# Side-chain swaps in a minibinder against a Leptolyngbya boryana protein

The target was the uncharacterized 14.6 kDa protein in the sodA1 3' region of Leptolyngbya boryana.

Target sequence: MQTLAQMDILVVDDDPDTRDLLRFMLEDEGAIVTVAPNAKEALSLLERELPKLLVSDVAMPEMDGFELIGRVRELPKGETLPAIALTAYAREEDRQAALRSGFNDYLTKPVDPLELIRLVQQYCLAFPPDA

Starting minibinder: SEVTIRIEFTGDDPEQLRQAIEWILKIAEYLGLEIKVTVEGDTVKITIEGLSPYRAKAIRVYVTRIAWTLGLKVEVKITED

Structure prediction before any mutation:
Amino acid sequence: MQTLAQMDILVVDDDPDTRDLLRFMLEDEGAIVTVAPNAKEALSLLERELPKLLVSDVAMPEMDGFELIGRVRELPKGETLPAIALTAYAREEDRQAALRSGFNDYLTKPVDPLELIRLVQQYCLAFPPDA
Amino acid sequence: SEVTIRIEFTGDDPEQLRQAIEWILKIAEYLGLEIKVTVEGDTVKITIEGLSPYRAKAIRVYVTRIAWTLGLKVEVKITED
Repeated sequence: MQTLAQMDILVVDDDPDTRDLLRFMLEDEGAIVTVAPNAKEALSLLERELPKLLVSDVAMPEMDGFELIGRVRELPKGETLPAIALTAYAREEDRQAALRSGFNDYLTKPVDPLELIRLVQQYCLAFPPDA
Repeated sequence: SEVTIRIEFTGDDPEQLRQAIEWILKIAEYLGLEIKVTVEGDTVKITIEGLSPYRAKAIRVYVTRIAWTLGLKVEVKITED
């Protein structure tokens, strides 16, 4: 099965266990994963180089994921960066808030590994690796 | 070398134990793993053999998160094959 080989993915979550789990799932598919423990460090990384995909928790202290994605959408080429929100809340209004804030899609916690990989593949393969 | 992970979920709510099994089946399907599941009263025991140490560590993190979310006790042991 073709993997996420050579796909740079940035994962942002203040929970170290969630960061480790997401890294494992994505690296198992061949992705190059960078992690950030908070939005400020994520922005520092994003200002230097955009990944193929951003996966970010919403509920983070100080700067949350909604504020983070707003800042990302203002970066050069950040308007089109695929971004997936992670949320503990499954209510429709929480989903709509994530989409209106600038995320392209969302996942609920705890993360279903098949759903994560399917969604990540969907957004990463909009930029196919073989040219 | 390969390792075996042994997981025990304990709780007094059968629905939460059933959900834990469902989550384990999701990761097993994703990774193409064969698992053994045994239910003994308020405990669900799961054994997965033939894992790399990397995969076993990740599964430990995954099941610990599941247990915390579902309000279950969890014990995990990893042994070399």

All structures and effects on binding were computed, not measured, and reflect how a structure prediction model judged each interface.

## 1. Y54D

The first step replaced Y54, in helix 2 of the binder, with aspartate. The starting design had no reliable placement on the target, so the tyrosine had no assignable partners. The swap was probably disfavored by the calculation, and the start remained the running best. The variant could not be placed reliably either, leaving no contacts to explain the result.

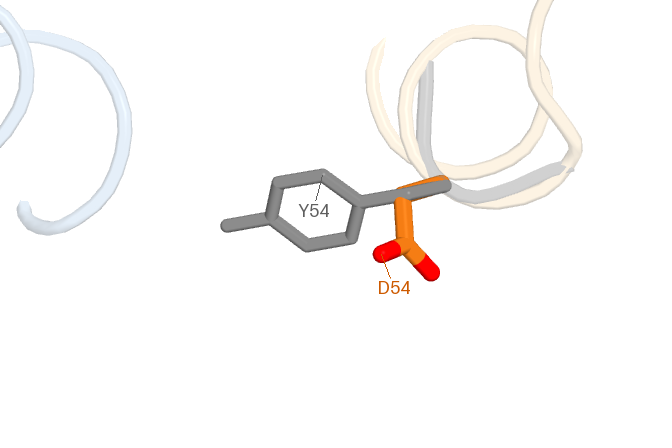
Y54D is shown with the old binder laid onto the new pose, the old side chain gray and the new one orange; target residues, blue in close-ups, are too distant to be drawn here. Only one of the repeated predictions is pictured each time, with dashes for its possible hydrogen bonds; the discussion ignores those that don't recur across predictions.

## 2. K26R and A58E

This step combined K26R in binder helix 1 with A58E in helix 2, again without dependable contacts for the old residues. The pair underperformed in silico and was dropped. The binding mode remained uncertain, and the decline could not be traced to either swap.

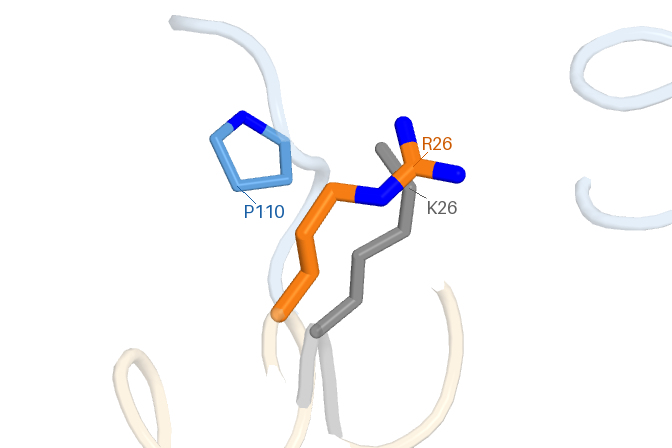
K26R is shown near target P110, with the old binder laid onto the new pose.

## 3. Y54R and R65I

In helix 2 of the still unplaced starting binder, Y54 became arginine and R65 became isoleucine. Together the swaps were predicted to boost binding, and this variant became the running best.

The binder now adopted a defined pose. R54 lay against target F24 and formed a salt bridge with target E27, while I65 rested on target D17. Arginine plausibly suited a site where an aromatic ring adjoins acidic residues, since it offers both a nonpolar stem and a positive tip. Neither swap was tested alone, so the credit belonged to the pair.

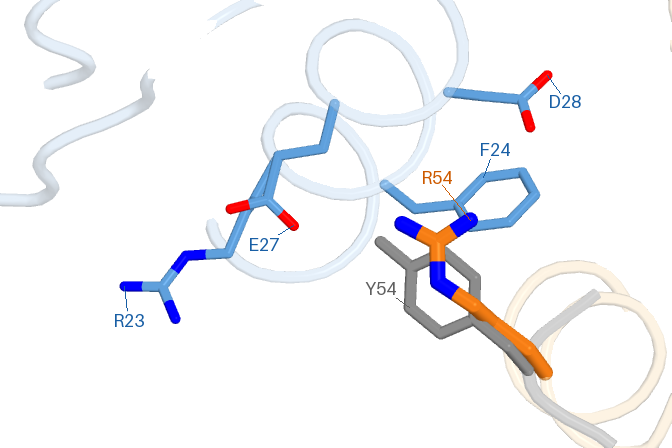
Y54R is shown with target R23, F24, E27 and D28.

## 4. E29T and Y62M

Binder E29, in helix 1, only grazed target L114 and was changed to threonine. Binder Y62, in helix 2, was changed to methionine; it had contacted target L21 and M25 and hydrogen-bonded to the backbone of target V111. The combination was expected to reduce affinity and was not kept. The defined pose disappeared, possibly because methionine lacks tyrosine's ring and hydroxyl, although this step could not separate the swaps.

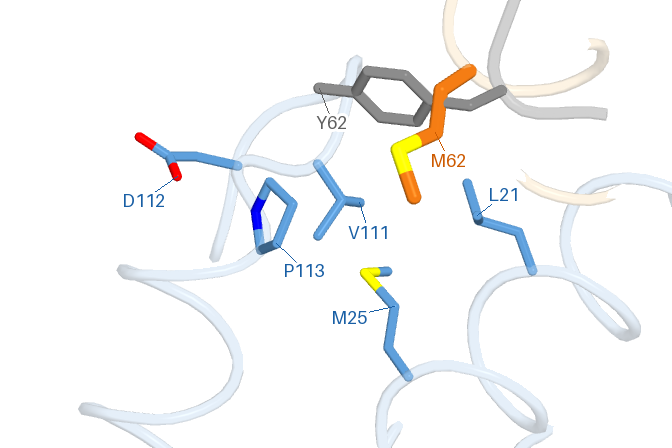
Y62M is shown with target L21, M25, V111, D112 and P113.

## 5. Y62M and W68E

Y62M was next paired with W68E, also in helix 2. Whereas Y62 linked target L21 and M25 to the V111 backbone, W68 had no consistent partner. The calculation disfavored this variant, and the running best was unchanged.

M62 still touched target L21 and M25 but made no backbone hydrogen bond, and E68 sat near the like charge of target D17. Binder W23 gained contact with target V111, but binder I27, Y30 and R54 lost their respective interactions with target P113, E29 and E27. The missing hydrogen bond and charge repulsion were both possible causes.

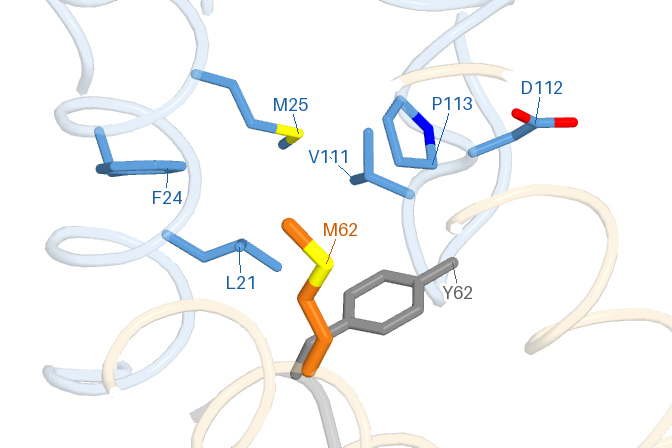
Y62M is shown among target L21, F24, M25, V111, D112 and P113.

## 6. Y62M

Here Y62M was made alone, removing the tyrosine that reached target L21, M25 and V111. It was predicted to diminish binding sharply and was discarded. The binder could no longer be placed with confidence, suggesting that a flexible hydrophobic chain could not replace the ring and its hydrogen bond. Because the single swap fared worse than either pair containing it, steps 4 and 5 did not establish that E29T or W68E was harmful in itself.

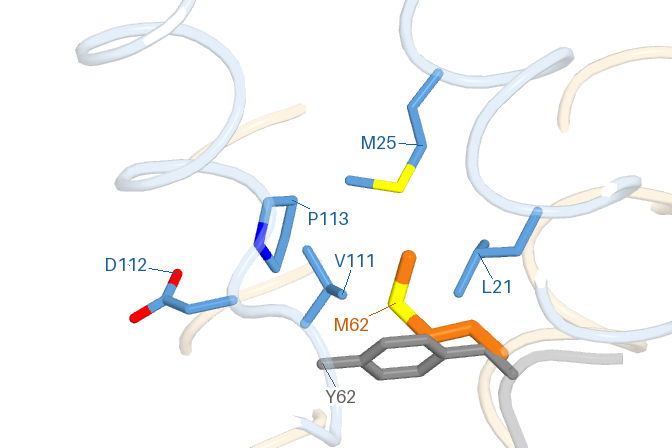
The single swap Y62M is shown with target L21, M25, V111, D112 and P113.

## 7. V61H and W68R

In binder helix 2, V61, which leaned on target D17, became histidine, and W68, which lacked a stable contact, became arginine. The variant strongly outperformed the running best in silico and took its place.

H61 lay against target D17 and D20 and hydrogen-bonded to both, while R68 formed salt bridges with target D15 and D17. Binder T64 also met D17, and binder Y62 traded its contact with target M25 for packing against V111 and P113. The salt bridge from binder R54 to target E27 was lost. The gain probably came from matching an acidic patch with hydrogen-bond donors and positive charge, though each swap's share was unresolved.

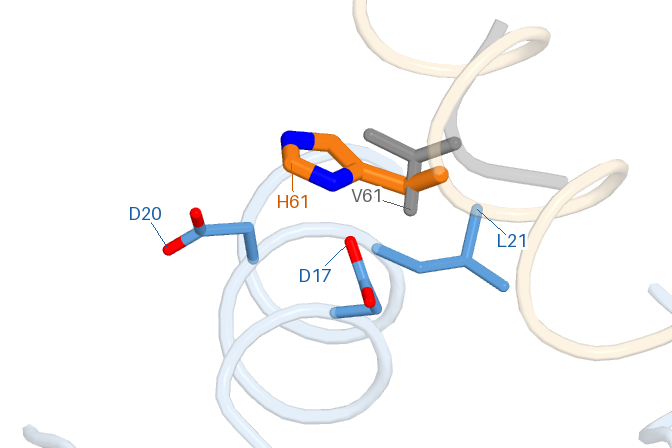
V61H is shown with target D17, D20 and L21.

## 8. R55F

Binder R55, a helix 2 residue resting against target F24, was replaced with phenylalanine. Reduced affinity was expected from this swap, so arginine stayed. F55 also contacted F24, and the hydrogen bond from binder H61 to target D20 disappeared. Removing a positive charge near an acidic surface may have been the cost, but the contacts gave no clear explanation.

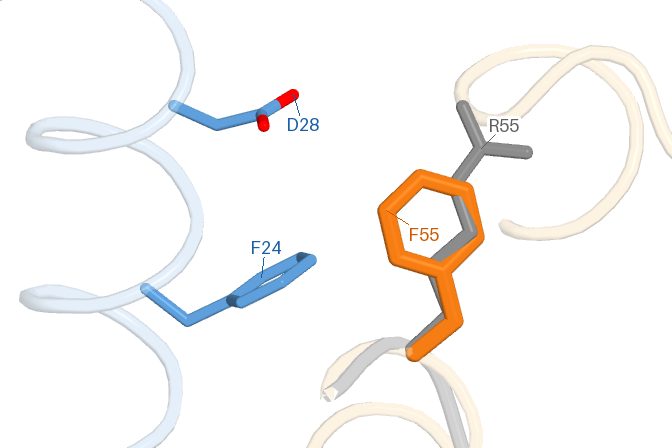
R55F is shown with target F24 and D28.

## 9. T64H

Binder T64, which touched target D17 from helix 2, became histidine. Predicted binding was essentially unchanged, and the swap was not carried forward.

H64 contacted D17 much as threonine had. Binder Y30 gained contact with target M25, and binder R54 exchanged its packing on target F24 for a hydrogen bond to that residue's backbone and a contact with target D28. Binder L31 left F24, and binder H61 lost its hydrogen bond to target D20. These shifts may have roughly cancelled.

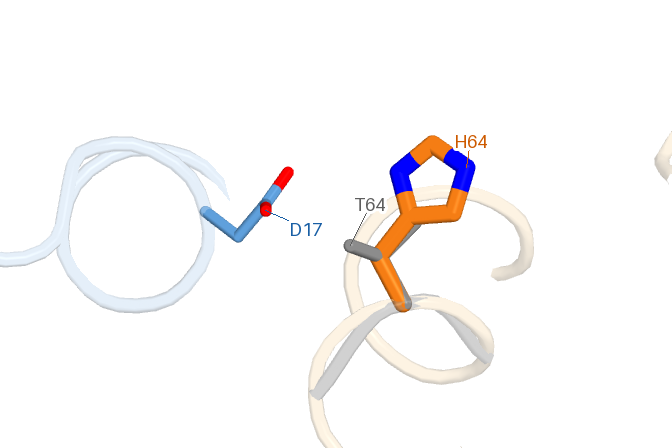
T64H is shown beside target D17.

## 10. T64R

The same threonine, lying against target D17, was then changed to arginine. This swap was expected to enhance affinity and joined the running best.

R64 kept the contact with D17 and added a salt bridge to it. A full positive charge probably supplied what threonine and a largely neutral histidine could not. The hydrogen bond from binder H61 to target D20 was again lost, which suggested that it was dispensable and unlikely to account for step 8 by itself.

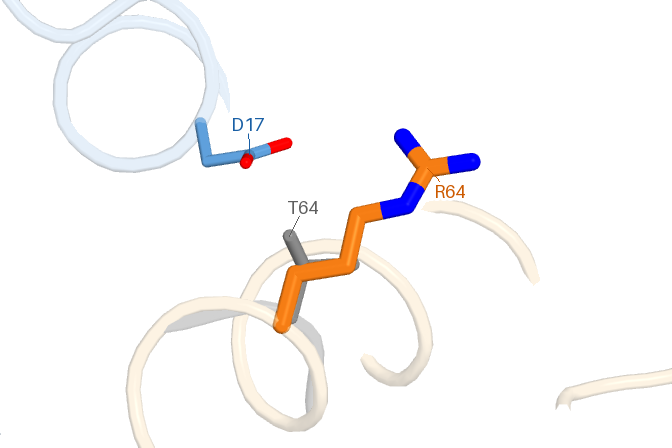
T64R is shown beside target D17.

## 11. Y62V

Valine replaced binder Y62, which now sat against target L21, V111 and P113 and hydrogen-bonded to the V111 backbone. The calculation heavily disfavored the swap, and tyrosine was retained. No dependable pose remained. Valine was probably too short to span the gap between the target's helix and loop, and like methionine it had no hydroxyl to offer the backbone.

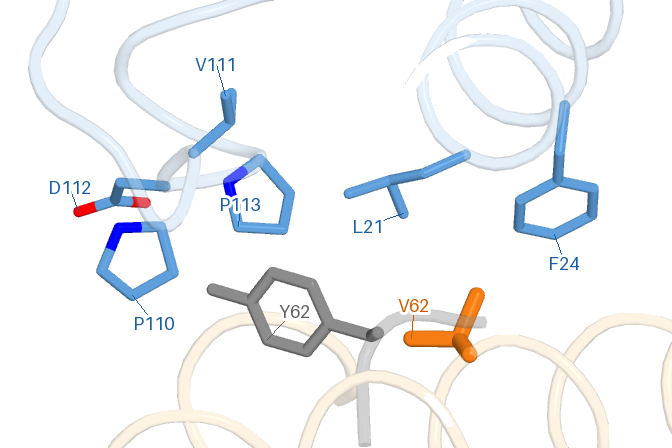
Y62V is shown with target L21, F24, P110, V111, D112 and P113.

## 12. A58H

Binder A58, whose methyl group met target F24 from helix 2, became histidine. The variant underperformed by a wide margin in silico and was set aside.

H58 reached target L21, F24 and M25, binder I65 gained contact with L21, and binder H61 recovered its hydrogen bond to target D20. In binder helix 1, however, K26 and I27 lost their packing against target D112 and P113, respectively, and Y30 lost its hydrogen bond to the target M25 backbone. The larger side chain may have acted as a wedge, adding local contacts while loosening the neighboring helix.

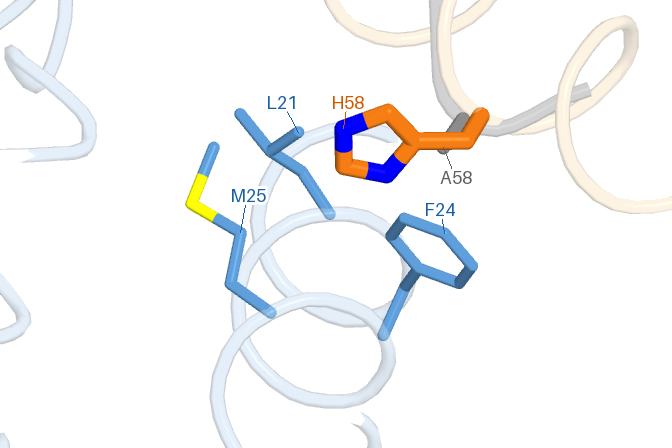
A58H is shown with target L21, F24 and M25.

## 13. I65K

Lysine was introduced at binder I65, a helix 2 residue nestled among target D17, T18 and P110. Binding was predicted to diminish greatly, so the running best stood. The binder lost its defined placement. Despite the nearby aspartate, this site appeared to need compact nonpolar packing, perhaps because burying a charge is costly. That reading also fitted the unplaced starting design, which had arginine here.

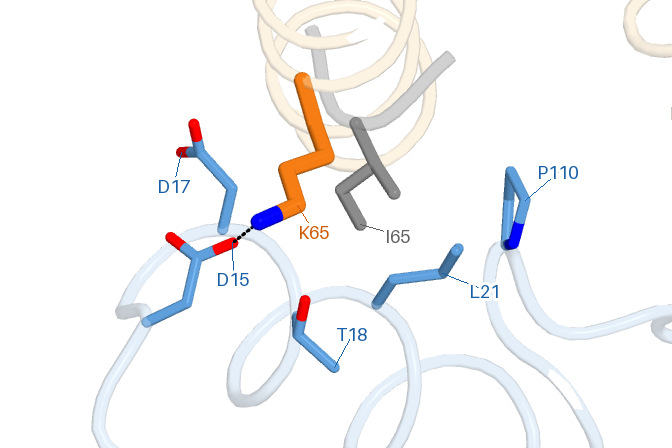
I65K is shown with target D15, D17, T18, L21 and P110.

## 14. Y62L and R68D

This step put leucine at binder Y62, the partner of target L21, V111 and P113, and aspartate at binder R68, which formed salt bridges with target D15 and D17. The pair was strongly disfavored by the calculation and was not adopted.

L62 retained only target L21, and D68 faced the like charge of target D15. Binder W23 gained contact with target V111 and P113, and binder R54 regained its salt bridge to target E27. Meanwhile, binder K26 and L31 lost their packing against target D112 and F24, and binder Y30 lost its hydrogen bond to the target M25 backbone. Both the missing tyrosine and the reversed charge plausibly contributed, but their effects were not isolated.

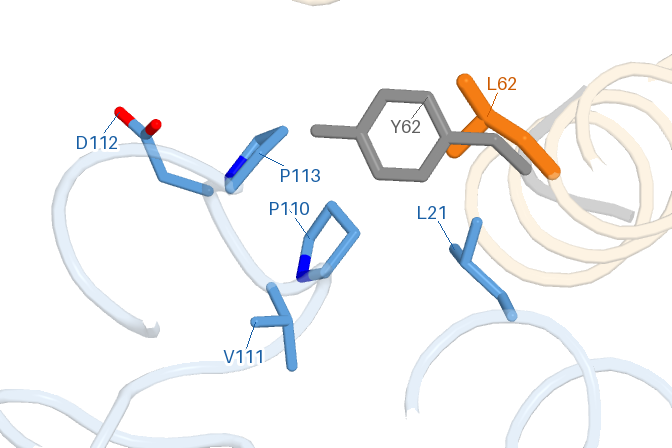
Y62L is shown with target L21, P110, V111, D112 and P113.

## The best design and what the predictions favored

The design from step 10 ranked highest, carrying Y54R, V61H, T64R, R65I and W68R. It far outperformed the start in silico and had a confidently modelled interface.

Final sequence: SEVTIRIEFTGDDPEQLRQAIEWILKIAEYLGLEIKVTVEGDTVKITIEGLSPRRAKAIRHYVRIIARTLGLKVEVKITED

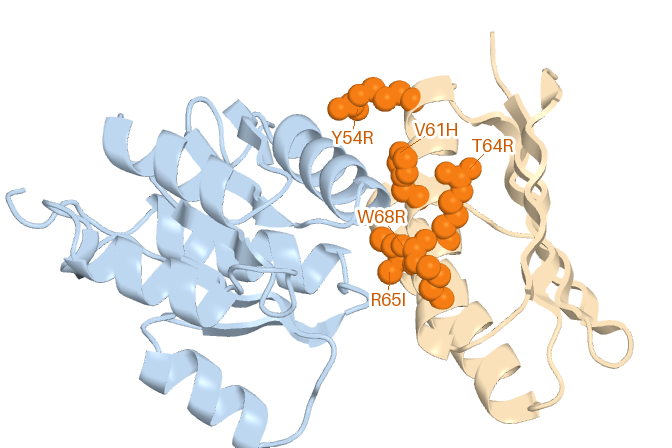
The whole final complex is shown with the target pale blue, the binder pale orange and the side chains that differ from the start as orange spheres.

The predictions favored a binder whose helix 2 combined a snug nonpolar center with positively charged ends. At the center, Y62 spanned target L21, V111 and P113 and hydrogen-bonded to the V111 backbone. I65 fitted against target D17, T18 and P110, and the small A58 met target F24. Toward one end, H61, R64 and R68 engaged the acidic patch of target D15, D17 and D20, with the benefit of R64 shown by a single swap. At the other, R54 and R55 lay against F24, and R54 formed a salt bridge with target D28.

Binder helix 1 supported the modelled interface, although its positions were not tested singly. W23, K26 and I27 covered target P110, D112 and P113, while Y30 contacted target P113, L114 and I117 and hydrogen-bonded to target E29 and the M25 backbone.

The calculations argued against aliphatic replacements for Y62, added bulk at position 58, lysine at 65 and phenylalanine at 55. Acidic residues at 54, 58 and 68 appeared only in disfavored variants, though that evidence was tentative or confounded by a second swap. Overall, the predictions favored tyrosine at 62, a small residue at 58, a branched hydrophobic residue at 65, and hydrogen-bond donors or positive charges facing the target's acidic side chains.